The starting design was a helical minibinder of 84 residues, set against the bacterial ribonuclease VapC.

Target sequence: MSSYCPDVNVWIALTYRGHQHHLSANSWFATLDDETAYFCRLTQLGFLRLLTLSQVMHEDIQSQKQAWVTYDRLMESDNVAFLTEPDAAQLEFTLRRLSSSTLASSQQWPDAYLAAFANTSALTLVTFDRALSRSAPGTVLLLS

Starting binder sequence: MTTYEYMKQQFEESYKEAIEKYGNFSEEQKKLLEEIYQEFLQVVKDKEESDNNPGGDLNPMLKDFIHILAMVEVYRKVRKLLKQ

The binder's first helix lay against the target's His22, Leu23, Asn26 and Ala30. Its third helix ran from the target's Thr15, Tyr16 and Asp60, past Val69, Arg73 and Leu74, to Phe29, Ala30, Leu32 and Asn79. All structures and binding outcomes here came from computational prediction, and none was measured in an assay.

The first candidate was L69F, at a third-helix leucine that packed on the target's Phe29. This variant was predicted to bind about the same, so the starting design remained the current lead. The ring added the target's Arg73, Leu74 and Ser77, while the binder's Ile66 lost Arg73. The larger side chain apparently found room but brought no net benefit.

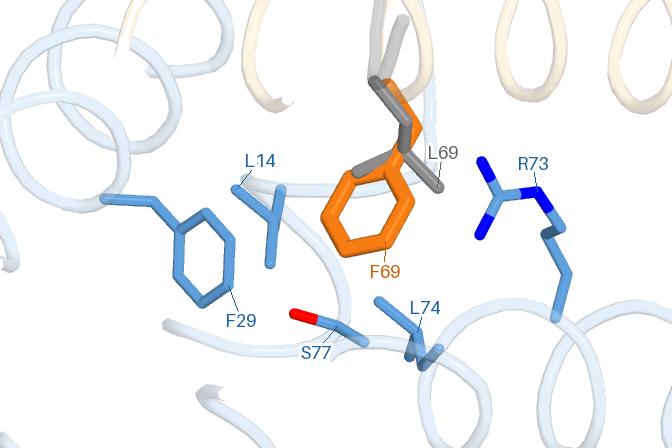
L69F with the target's Phe29, Arg73, Leu74 and Ser77, showing the old side chain in gray, the new one in orange and target residues in blue. Here and below, any dashes link polar atoms that lie close in one sampled model; a bond that most other predictions lack is treated as absent in the text.

D46N replaced a second-helix aspartate that had no lasting contact with the target. Predicted affinity did not move. The asparagine made no steady contact either, so this charge probably mattered little to the interface.

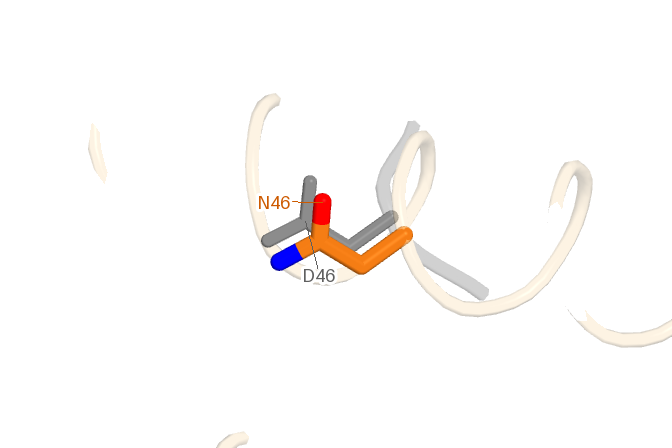
D46N, with no target residue near enough to draw.

R76T changed a third-helix arginine that lay against the target's Phe29, Leu32 and Asn79, hydrogen-bonding to Asn79 and to the backbone of the other two. The replacement lowered predicted affinity. Threonine bonded only to the target's Ala30 backbone, and the binder's Lys80 gained a salt bridge to the target's Asp33. Neither seemed to make up for arginine's reach and multiple hydrogen-bond donors.

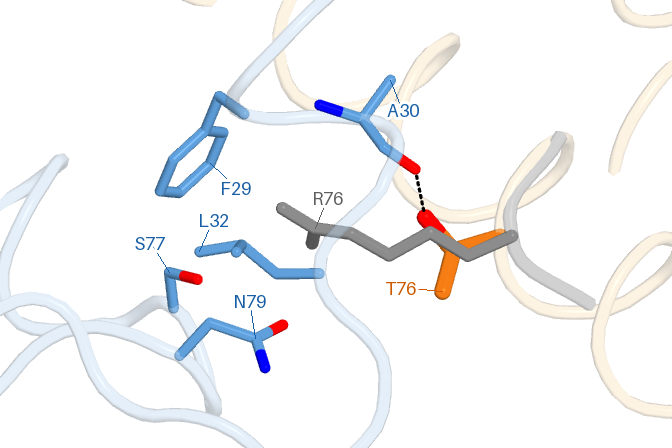
R76T with the target's Phe29, Ala30, Leu32 and Asn79.

M61Y altered a methionine early in the third helix that rested on the target's Thr15, Tyr16 and Asp60. Computed affinity went down. Tyrosine added hydrogen bonds to the target's Thr15 and Tyr16 and also reached Met57 and Gln62. The extra contacts did not explain the loss, though a rigid ring may have fitted less comfortably than a flexible chain.

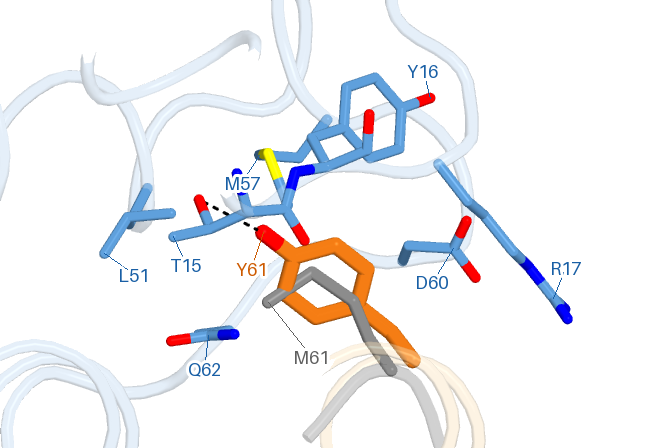
M61Y with the target's Thr15, Tyr16, Met57, Asp60 and Gln62.

Next came I68D, at a third-helix isoleucine that only grazed the target's His22 and Asn26. This variant was predicted to bind far worse, and no reliable pose emerged. Partly burying a charge, or weakening the helix with aspartate, could have been responsible.

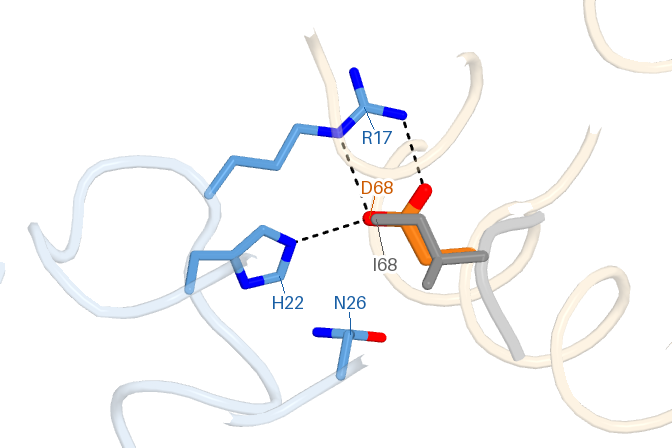
I68D with the target's Arg17, His22 and Asn26.

M61P returned to the methionine lying on the target's Thr15, Tyr16 and Asp60. Modelled affinity stayed about level. Proline kept only Asp60, and the binder's Leu62 picked up the target's Thr70. Methionine's broader packing thus seemed dispensable, and proline is often tolerated in a helix's first turn.

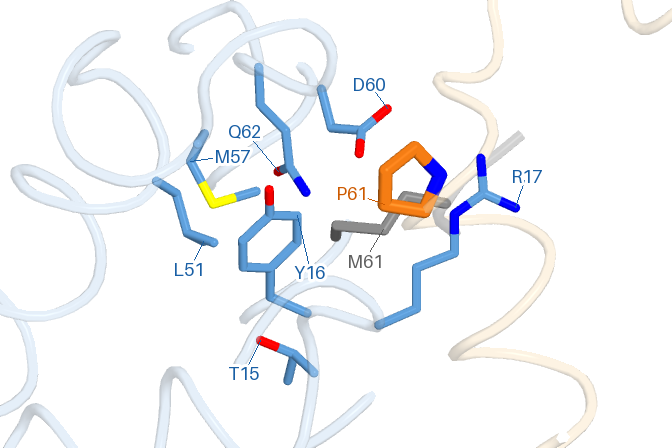
M61P with the target's Thr15, Tyr16 and Asp60.

R76I put isoleucine in place of the arginine bonded to the target's Phe29, Leu32 and Asn79. It cut predicted affinity sharply and left no trustworthy pose. A hydrocarbon side chain cannot donate hydrogen bonds, which probably left those polar partners unsatisfied.

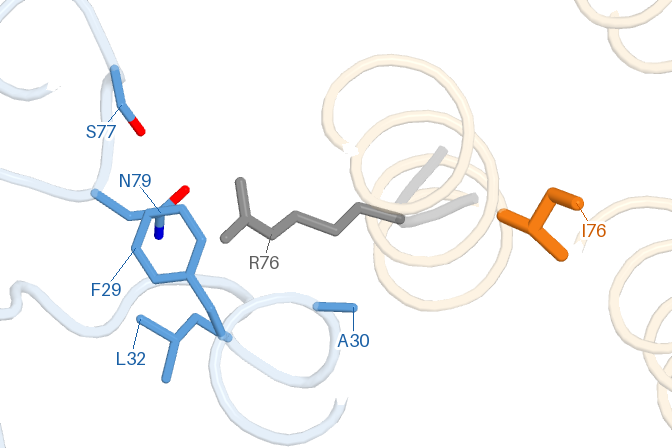
R76I laid onto the earlier design's pose, with the target's Phe29, Leu32 and Asn79.

L62S shortened a third-helix leucine that sat against the target's Val69. Predicted affinity held steady. Serine merely brushed the target's Gln62 and Thr70, while the binder's Phe65 gained the target's Arg73. The leucine's hydrophobic contact apparently contributed little.

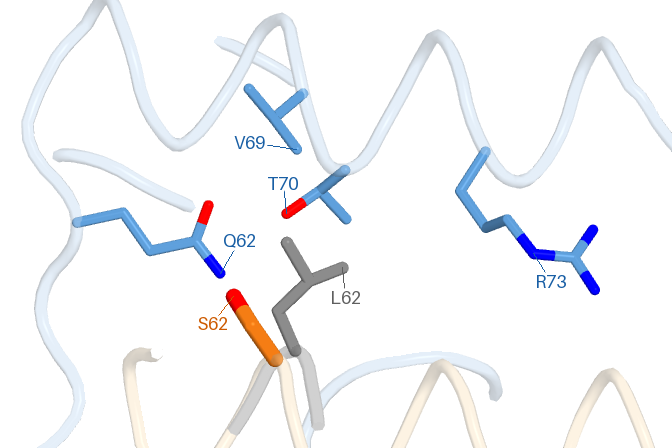
L62S with the target's Gln62, Val69, Thr70 and Arg73.

T3S removed a methyl group from the first-helix threonine nestled among the target's His22, Leu23 and Asn26. The variant was expected to bind much worse. Serine hydrogen-bonded to His22 and kept Asn26 but lost Leu23, and the binder's Ile66 lost the target's Arg73. The methyl may have helped seat the helix against Leu23, although the penalty was large for so small a change.

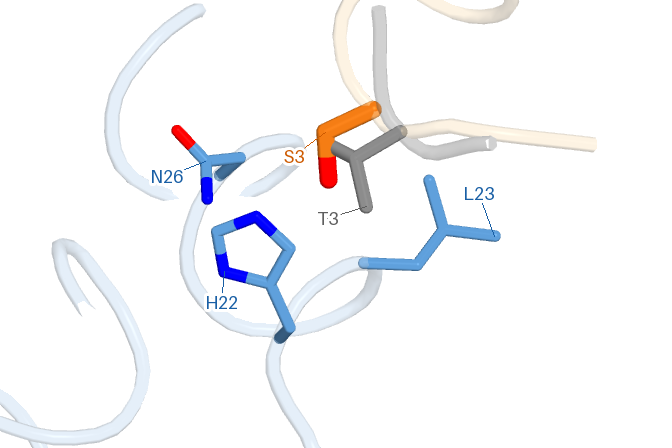
T3S with the target's His22, Leu23 and Asn26.

R76Y offered an aromatic ring where arginine engaged the target's Phe29, Leu32 and Asn79. Computed affinity fell steeply, and the binder could not be placed with confidence. Tyrosine is long, but its single hydroxyl on a rigid ring presumably could not serve several acceptors at once.

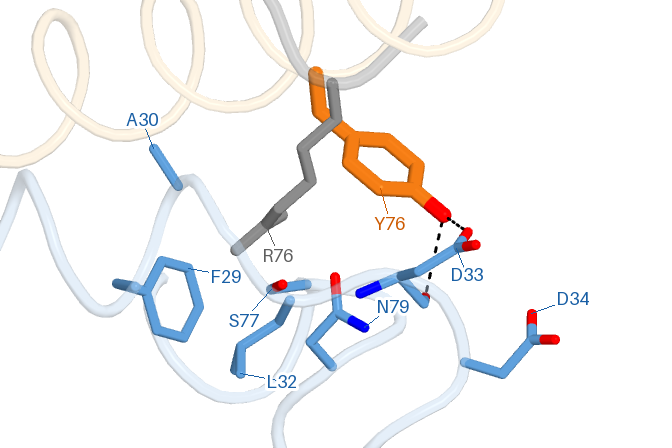
R76Y with the target's Phe29, Leu32, Asp33 and Asn79.

F65L replaced the third-helix phenylalanine that contacted the target's Thr15 and Leu74. It raised predicted affinity, and this candidate became the current lead. Leucine kept only Thr15, while the binder's Leu69 gained the target's Arg73. A smaller hydrophobic group may have let the helix settle more comfortably.

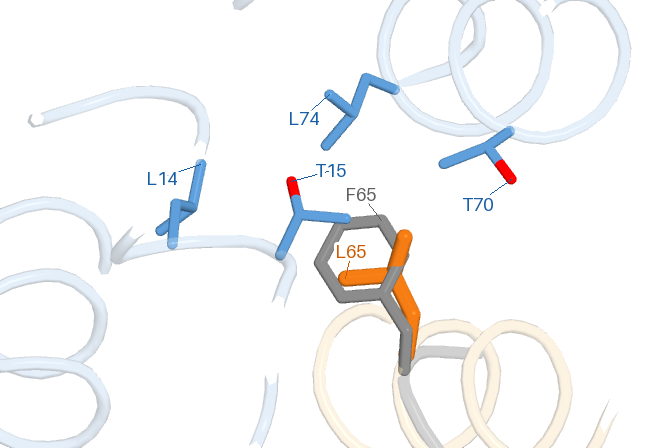
F65L with the target's Leu14, Thr15, Thr70 and Leu74.

With Leu65 carried forward, R76N exchanged the arginine that held the target's Phe29, Leu32 and Asn79. Predicted affinity dropped a long way, with no dependable pose. Asparagine can donate hydrogen bonds, but it is neutral and was probably too short to reach these partners.

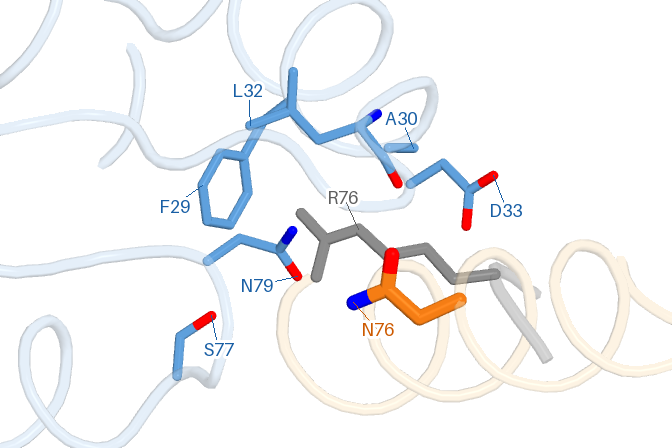
R76N laid onto the earlier design's pose, with the target's Phe29, Leu32 and Asn79.

L69F was then tried in the current lead, where the leucine touched the target's Phe29 and Arg73. This time the variant was predicted to bind far worse, and it gave no credible pose. The same replacement had been neutral alongside the binder's Phe65, so the two positions appeared coupled. Perhaps the fit adopted with Leu65 left no room for the ring.

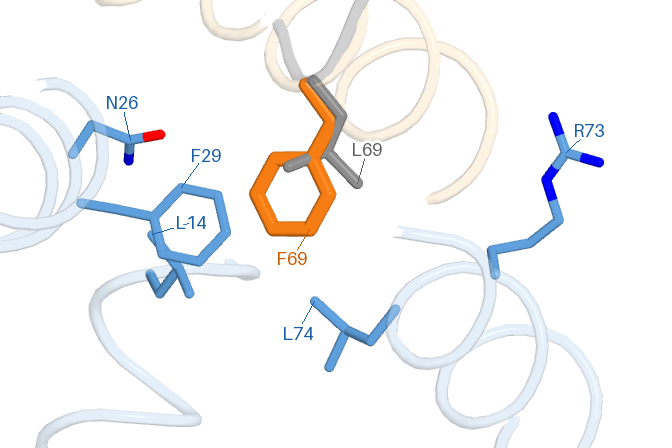
L69F with the target's Leu14, Phe29, Arg73 and Leu74.

M61F changed the methionine that now contacted the target's Thr15, Tyr16, Met57 and Asp60. Modelled affinity moved far downward. The ring traded Asp60 for the target's Gln62 and Thr70, and the binder's Arg76 lost its packing against the target's Leu32. As with tyrosine, aromatic bulk seemed unwelcome, perhaps because it nudged the helix out of place.

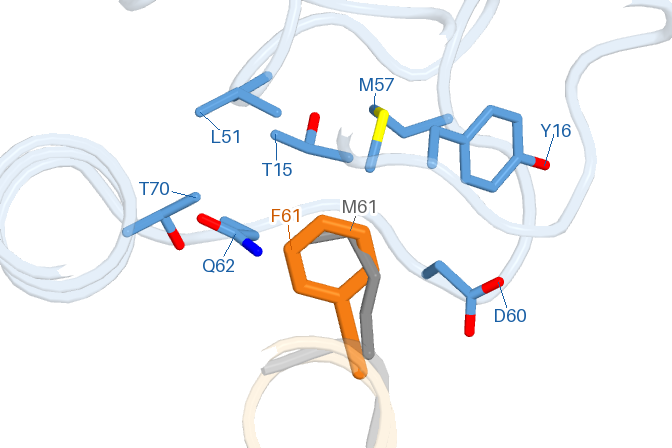
M61F with the target's Thr15, Tyr16, Met57, Gln62 and Thr70.

D64N neutralized a third-helix aspartate that formed a salt bridge with the target's Arg17. It greatly lowered predicted affinity. Asparagine still touched Arg17 and hydrogen-bonded to the target's His22, but the ion pair was gone. Because the two side chains are similar in shape, the charge was probably what mattered.

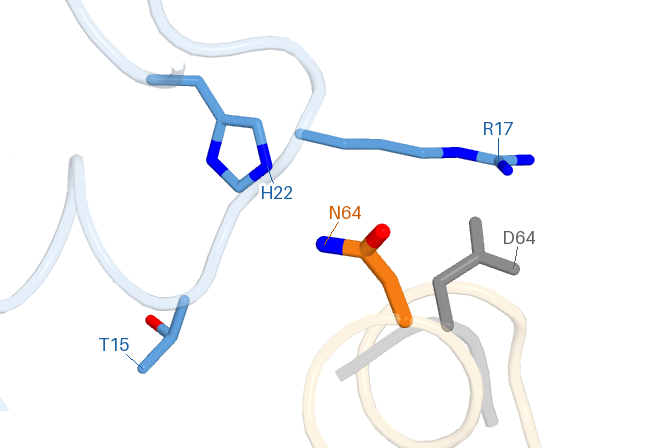
D64N with the target's Thr15, Arg17 and His22.

L58D replaced a loop leucine just before the third helix, with no persistent target contact. Computed affinity went up, and this candidate became the current lead. Aspartate only skimmed the target's Gln66, while the binder's Met61 and Leu62 gained the target's Gln62 and Thr70, respectively. The benefit may have been indirect, since a negative charge near a helix's amino end can stabilize it.

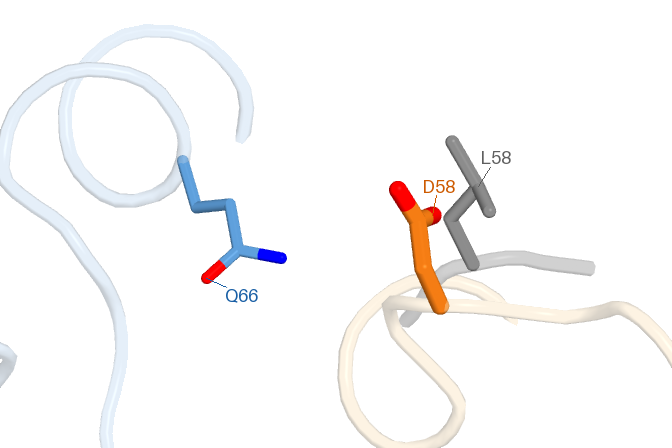
L58D with the target's Gln66.

With Leu65 and Asp58 in place, P60G changed the proline at the start of the third helix, which lightly touched the target's Arg17 and Asp60. The variant was predicted to bind about the same and was not kept. Glycine made a backbone hydrogen bond to Arg17, and the binder's Ile68 gained the target's Asn26, but its Leu62 lost the target's Thr70. These gains may have been offset by that loss and by added flexibility.

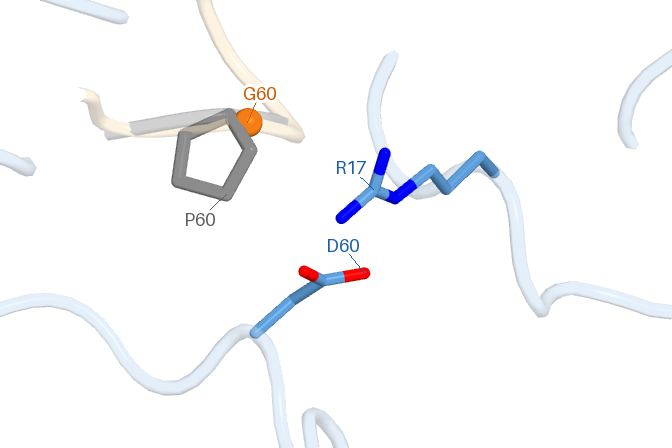
P60G with the target's Arg17 and Asp60.

The best design overall was F65L+L58D, predicted to bind far better than the start, with a confidently modelled interface.

Final binder sequence: MTTYEYMKQQFEESYKEAIEKYGNFSEEQKKLLEEIYQEFLQVVKDKEESDNNPGGDDNPMLKDLIHILAMVEVYRKVRKLLKQ

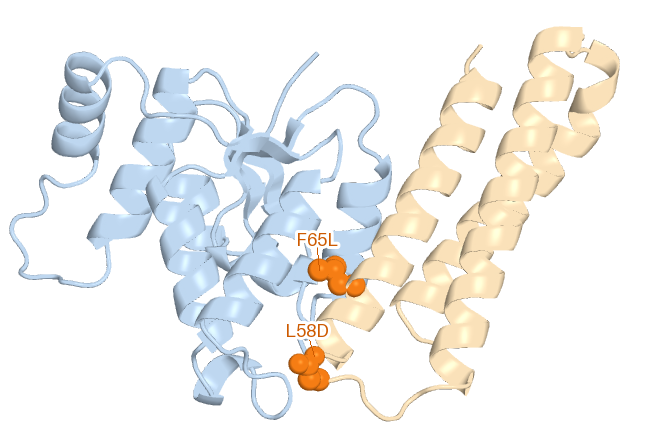
The final complex, with the target in pale blue, the binder in pale orange and the side chains that differ from the start as orange spheres.

For this target, the predictions favored three anchors on the binder. Arg76 supplied long reach and hydrogen-bond donors to the target's Asn79 and the backbone of Phe29 and Leu32. Asp64 supplied a negative charge opposite the target's Arg17, and Thr3 set a small branched side chain against the target's Leu23.

Elsewhere, the predictions favored moderate hydrophobic bulk: Leu65 against the target's Thr15, Leu69 against its Phe29 and Arg73, and Ile68 near its His22 and Asn26. Aspartate was preferred to leucine at binder position 58, while positions 46, 60 and 62 each tolerated the replacement tried. The binder changes to avoid were aromatic rings at 61, phenylalanine at 69 alongside Leu65, aspartate at 68, and the loss of any anchor, even to a close chemical relative.